Mutating a minibinder against a winged helix-turn-helix protein

The target was a winged helix-turn-helix domain-containing protein from Lactobacillaceae.

Target sequence: MIDYKTLKHSENGMPTWDAFLGPMLKIATTKDEWIGRELDEAVVKEINLPEELANLRYASKYHDLVAINRAGWALSDLKLAGLLVSSRRSIYKISDSGKKILNKYGLNITRELVHSHTLSINENFKR

Starting binder: MDIEDLVKLSHSERIDALAEEARENDPHEAVQFMARVAYEAAADPGIPPEDRLKSYRLMHALMDIPDEGPTVESILAALEKKR

The predicted pose of the binder on its target:
């Protein structure tokens, strides 16, 4: 279990979207591949949010769960960076690059680190 | 306009179209939709590299809008800042 209190968080105590980057890579290693929604849910479960935060929903039209939605954006950012890869629709696995990053940084994977990795593999972005 | 149509626009034209989305819809849902469009543009190898980078930065800016009550003003500011 990851202690959610150690994660970067907003004023209400909910982890920010980028706080899920490290935990998501770690949980991704626990299976060969994941359905993306199930990976989001597994990551949120692993950080063991108190019930109030785990059940927090947006007041907006669709009332999505806040934690799951934030985890989903971390998944998208990791996919853009090539740290997660998708062989077919909605199916994800950790890449070799993702394993190397996780091994080097552990759970301390910041949005800046992922951003720099994205730029490194997409040289045209730097222009 | 759907996501595919929005991705085909130039970055500046896409910003204009997304601003209209922000004025016409629930602010939170608009942010989610716009971030998805920015993600798809950033991931599209058919989009010029500079526009893909701008879209990547826009996606992050949209994801940083406080999700406990985005406003039309905060959305429009993020869009213009990342034009």
């Amino acid at each position: 279990m990851i202690d959610y209190k150690t994660l970067k968080h907003s004023e209400n105590g909910m982890p920010t979207w980028d706080a899920f980057l490290g935990p998501m890579l770690k949980i991704a290693t626990t299976k060969d591949e994941w359905i993306g929604r199930e990976l989001d849910e597994a990551v949120v479960k692993e950080i063991n949010l108190p019930e109030e935060l785990a059940n927090l929903r947006y007041a907006s039209k669709y009332h999505d769960l806040v934690a799951i939605n934030r985890a989903g954006w971390a998944l998208s950012d990791l996919k853009l960076a090539g740290l997660l890869v998708s062989s077919r629709r909605s199916i994800y696995k950790i890449s070799d690059s993702g394993k190397k990053i996780l091994n080097k940084y552990g759970l301390n994977i910041t949005r800046e680190l992922v951003h720099s990795h994205t730029l490194s593999i997409n040289e045209n972005f730097k222009r | 306009m759907d996501i595919e149509d929005l991705v085909k626009l130039s970055h500046s034209e896409r910003i204009d179209a997304l601003a209209e989305e922000a004025r016409e819809n629930d602010p939170h849902e608009a942010v989610q939709f716009m971030a998805r469009v920015a993600y798809e543009a950033a991931a599209d190898p058919g989009i010029p590299p500079e526009d893909r980078l701008k879209s990547y930065r826009l996606m992050h800016a949209l994801m940083d809008i406080p999700d406990e009550g985005p406003t039309v003003e905060s959305i429009l500011a993020a869009l213009e800042k990342k034009r």

All structures and binding changes here came from computation on predicted interfaces, and none was measured.

Round 1 tried Y39N+A42L on the starting binder, the initial baseline, and predicted affinity fell sharply. Binder Y39 had rested against target S76 and L80, while A42 only grazed target L80 and F125. The mutant could not be placed reliably on the target. Losing the aromatic ring or crowding position 42 could have been responsible.

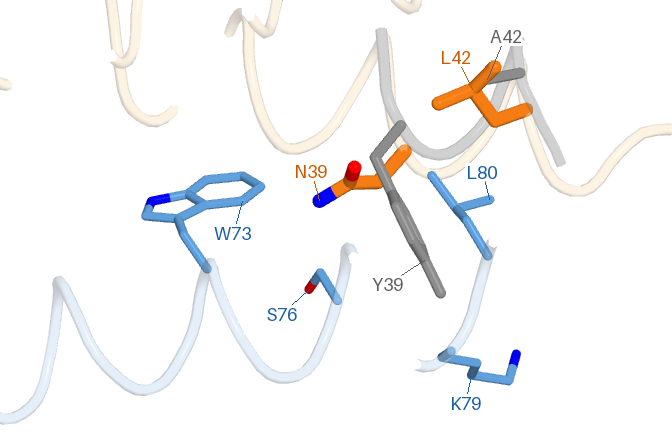
Y39N+A42L overlaid on the baseline pose, with old side chains in gray, new ones in orange and target W73, S76, K79 and L80 in blue. The close-ups each come from a single predicted structure, whose polar contacts are dashed; the discussion ignores those that don't recur across predictions.

In round 2, the binder bearing D64S was predicted to hold the target far less tightly than the baseline. Binder D64 had made a hydrogen bond to target W17 and a salt bridge with target R111. Serine kept only a hydrogen bond to R111, and binder Q32 lost its bond to target W73. The site probably needed aspartate's charge and reach.

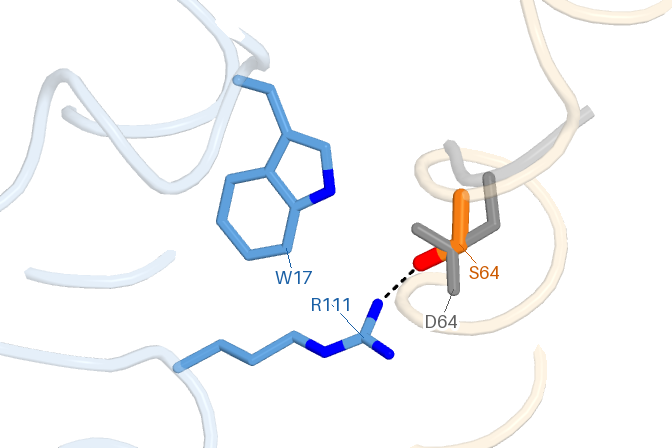
D64S beside target W17 and R111.

The outcome of D26P+M63L in round 3 was a large loss of modelled binding. Binder D26, in a loop, had leaned on target S60, and binder M63 on target W17 and W73. No dependable arrangement emerged for the mutant. Proline may have strained the loop, but this round could not separate the two mutations.

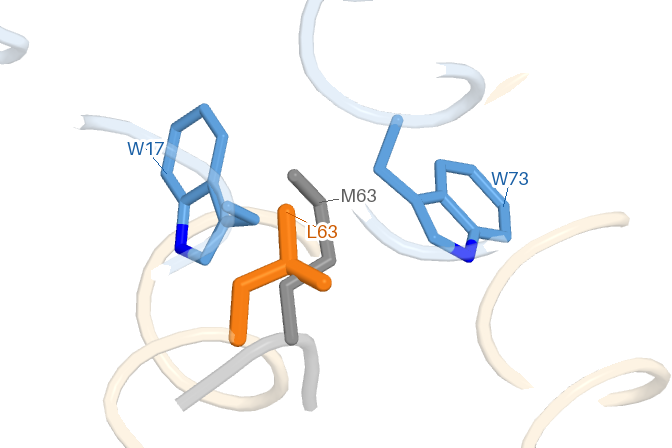
M63L overlaid on the baseline pose, with target W17 and W73.

Round 4 introduced A43R, which weakened predicted affinity. The alanine, on binder helix 3, had just brushed target L80. Arginine put a positive charge near target K79, and repulsion plausibly outweighed a new contact between binder M59 and target W73.

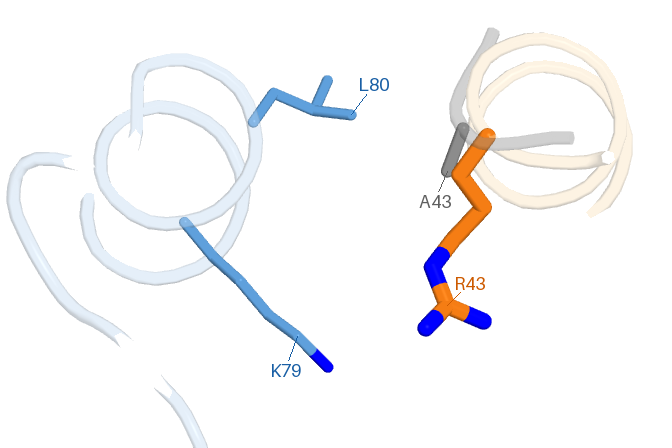
A43R beside target K79 and L80.

With A42K in round 5, the binder was expected to engage far less tightly than the baseline. Alanine had made only glancing contact with target L80 and F125, and the lysine mutant had no trustworthy pose to inspect. Together with round 1, this suggested little room at position 42, though charge could also have mattered.

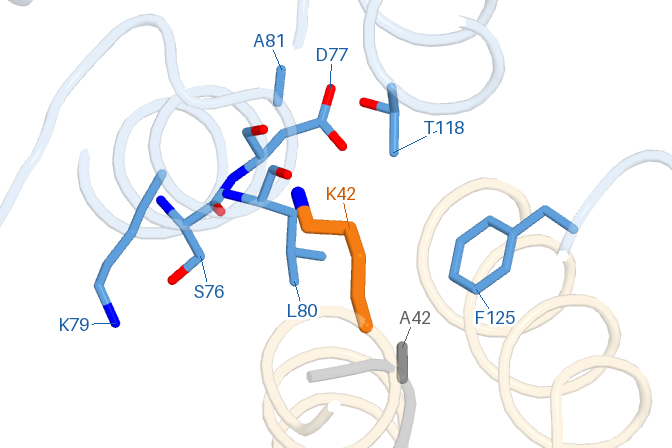
A42K overlaid on the baseline pose, with target S76, D77, K79, L80, A81, T118 and F125.

Round 6, D67W+E68K, ended in a loss of computed binding. Binder D67 had formed a salt bridge with target R70 and both touched and hydrogen-bonded to target Y58. Tryptophan instead lay against target L56, Y58 and V66. Binder E68 had hydrogen-bonded to target N12, whereas lysine found no lasting partner. The new nonpolar contacts apparently did not repay the lost polar ones.

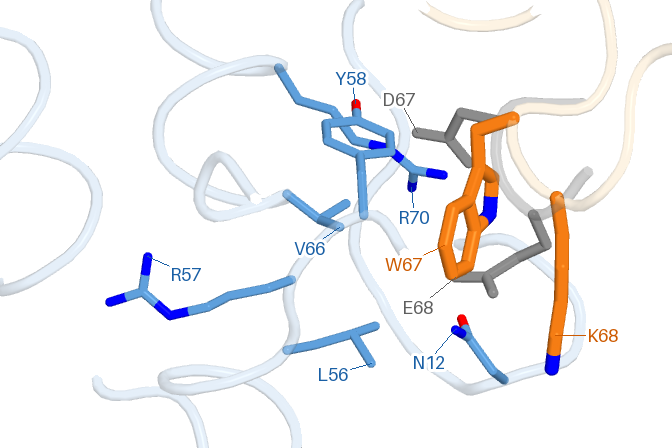
D67W+E68K with target N12, L56, R57, Y58, V66 and R70.

In round 7, M59F improved predicted affinity. Methionine, on binder helix 4, had contacted target L80, while phenylalanine reached target W73 and D77 as well. A broad, rigid ring probably covered this surface better than a flexible chain. Nearby, binder H60 traded contact with target W17 for target H115, and binder D64 lost its hydrogen bond to W17. M59F was carried into the baseline.

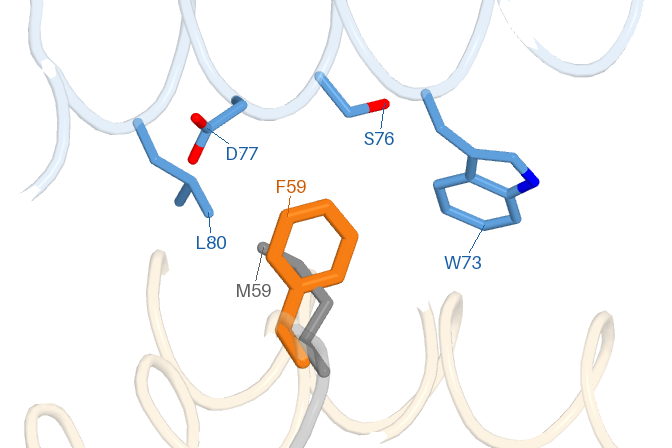
M59F with target W73, S76, D77 and L80.

Round 8 gave a binder bearing E29V+Y39Q, modelled as binding much more loosely than the new baseline. Binder E29 had hydrogen-bonded to target S60 and rested on S60 and Y62, whereas valine simply sat against target K61 and Y62. Binder Y39 had covered target S76, K79 and L80, and glutamine offered only a hydrogen bond to the S76 backbone. Either loss might have explained the drop, which came despite a new bond from binder H28 to target D64.

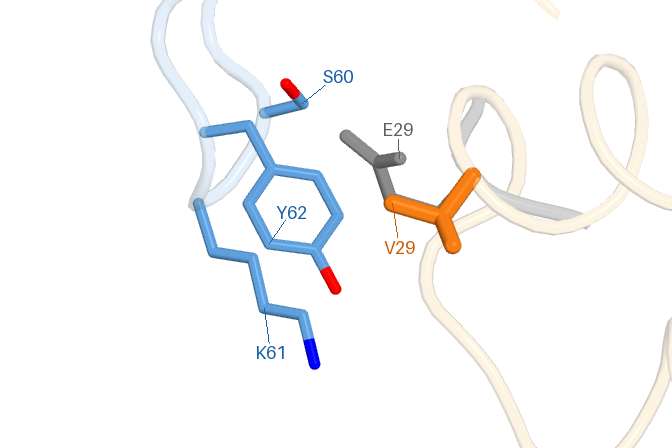
E29V with target S60, K61 and Y62.

The result of R57E in round 9 was a gain in predicted binding. Binder R57 had no consistent partner on the target, but glutamate hydrogen-bonded to target H115. A carboxylate can accept a hydrogen bond from a histidine NH, which likely made an idle position useful. The baseline now carried M59F+R57E.

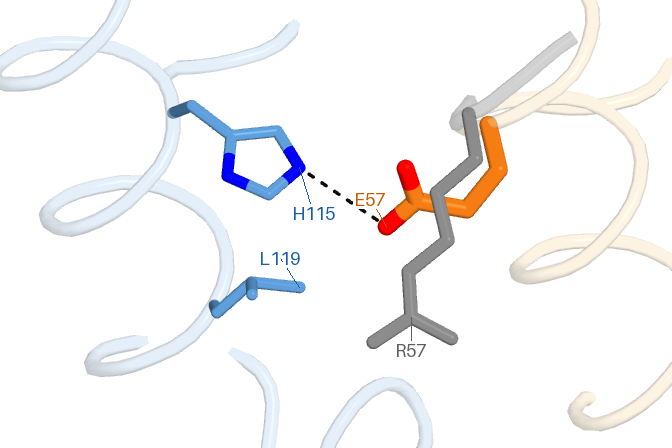
R57E beside target H115 and L119.

Round 10 tried D26E, and computed affinity weakened. Both residues only skimmed target S60, and binder H60 regained contact with target W17. The contacts did not explain the decline.

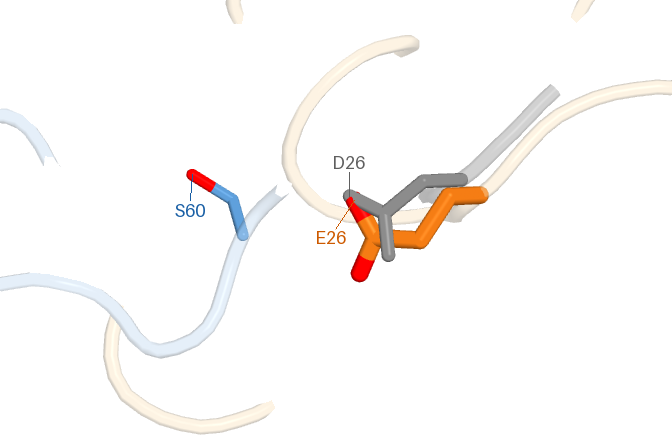
D26E beside target S60.

In round 11, the D67Q binder was predicted to engage far less tightly than the baseline. Glutamine still touched and hydrogen-bonded to target R70, but gave up aspartate's salt bridge there and its hold on target Y58. Hydrogen bonds from binder E29 to target S60 and from binder E68 to target N12 also vanished. As in round 6, removing the negative charge seemed costly, even with a polar replacement.

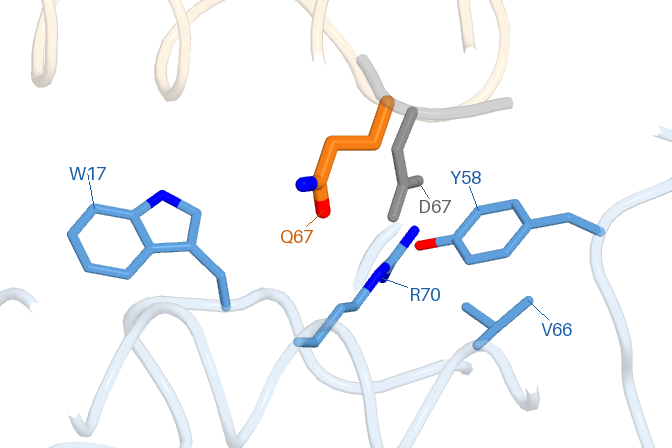
D67Q with target W17, Y58, V66 and R70.

Round 12, E57Q, brought a loss of modelled binding. The glutamate's hydrogen bond to target H115 disappeared, and glutamine made no stable contact. Binder H60 also left target R111, and the backbone of binder M63 lost its bond to target W17. Since glutamine is nearly the same size as glutamate, charge was the likely advantage at position 57.

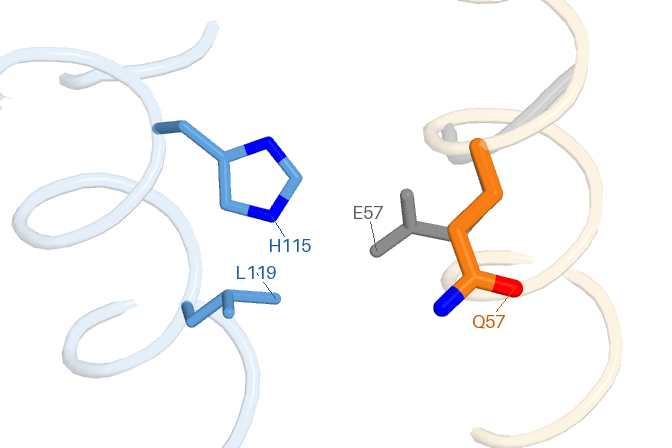
E57Q beside target H115 and L119.

Q32F+H60L, in round 13, greatly weakened predicted affinity. Binder Q32 had hydrogen-bonded to target N69 and W73, while binder H60 had bonded to target D77 and nestled against target R111 and H115. The mutant yielded no credible complex. Neither new side chain could supply those hydrogen bonds, a plausible cause, although each mutation's share remained unknown.

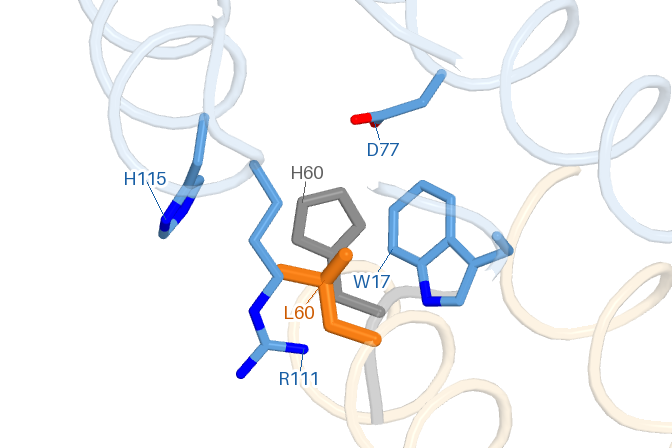
H60L with target W17, D77, R111 and H115.

The binder carrying R36M in round 14 was expected to bind less tightly than the baseline. Arginine and methionine each made only marginal contact with target W73, so the contacts offered no clear reason.

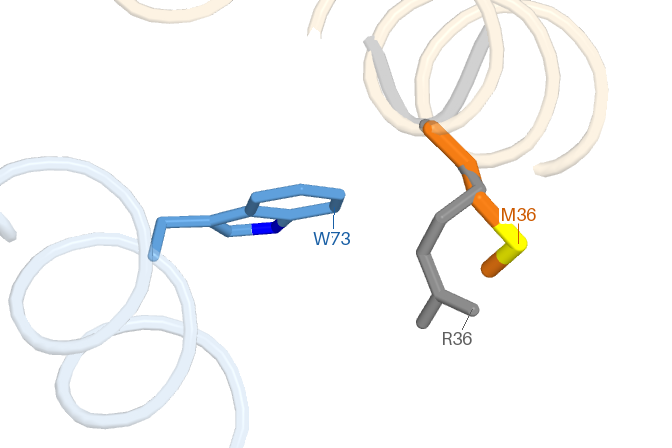
R36M beside target W73.

In round 15, E29W produced a large loss of computed binding. Tryptophan kept glutamate's contact with target Y62 but neither touched nor hydrogen-bonded to target S60. Binder H28 picked up target D64, while binder H60 lost target R111 and binder E68 lost its bond to target N12. The bulky ring may have fitted this target loop poorly and shifted the binder.

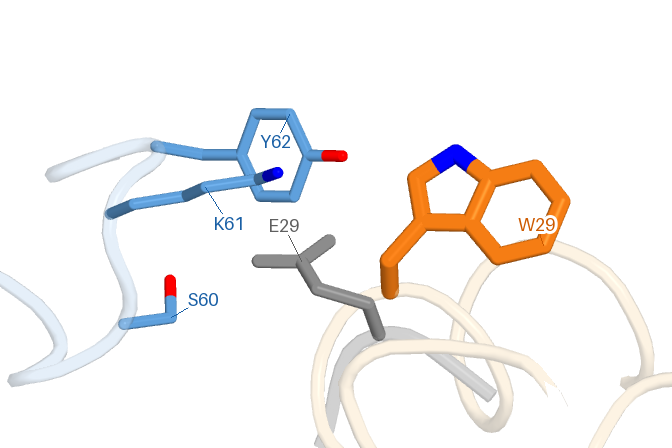
E29W with target S60, K61 and Y62.

Round 16 tested F59H, which cut predicted affinity steeply. Phenylalanine had spanned target W73, D77 and L80, but histidine reached only W73. The bond from binder E57 to target H115 went too. A smaller, more polar ring apparently could not substitute, perhaps because it missed L80, which both methionine and phenylalanine had reached.

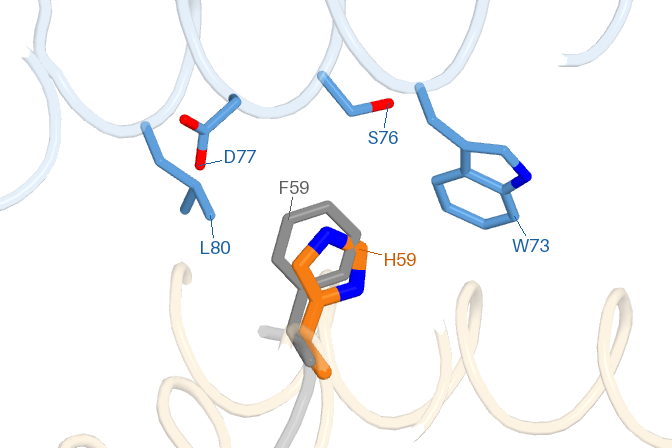
F59H with target W73, S76, D77 and L80.

In round 17, the binder bearing M63L+P66N was predicted to engage more tightly than the baseline. Leucine stayed against target W17 and W73, though without M63's backbone bond to W17. Binder P66 had made no persistent contact, whereas asparagine hydrogen-bonded to target Y58. Binder H60 and D64 reconnected with target W17 and binder D67 reached target T16, while binder H28 left target Y58 and S60 and binder E29 lost its bond to S60. The new bond to Y58 may have helped, but neither mutation was tested alone. Both were kept, and M63L, part of a losing pair in round 3, proved at least tolerable in this setting.

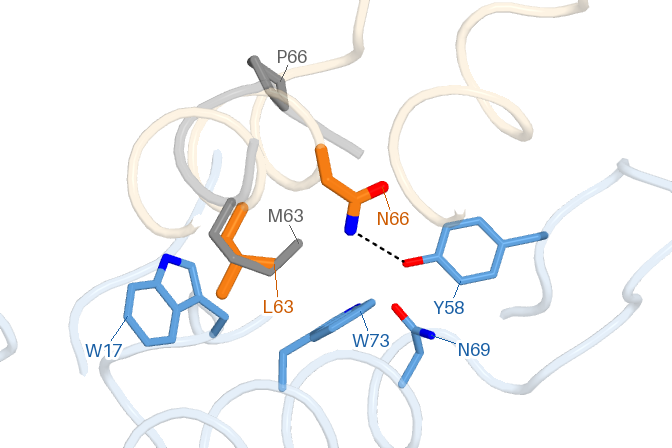
M63L+P66N with target W17, Y58, N69 and W73.

The best design overall carried R57E+M59F+M63L+P66N and was predicted to bind far better than the starting binder.

Final sequence: MDIEDLVKLSHSERIDALAEEARENDPHEAVQFMARVAYEAAADPGIPPEDRLKSYELFHALLDINDEGPTVESILAALEKKR

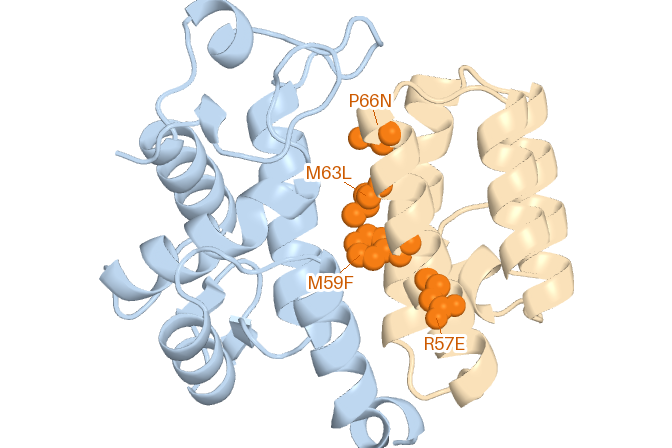
The final complex, with the target in pale blue, the binder in pale orange and the mutated side chains as orange spheres.

For this target, the predictions favored nonpolar coverage of its W17, W73 and L80 by binder helices 3 and 4. That meant phenylalanine at binder position 59, a hydrophobic side chain such as leucine at 63, and the retained A35, Y39 and Y56. Among these sat polar binder residues with specific partners: Q32 for target N69 and W73, H60 for target D77, and N66 for target Y58. Their roles rested on contacts and paired mutations rather than single tests.

The predictions also favored acidic binder residues: D64 for target R111, D67 for target R70, E29 for the target loop from S60 to Y62, and E57, although its bond to target H115 was not among the final design's contacts. They argued against neutralizing those acids, putting histidine at 59, or placing long, positive side chains at 42 and 43 near target K79. Even the lightly engaged binder D26 and R36 were better left alone than given the replacements tried.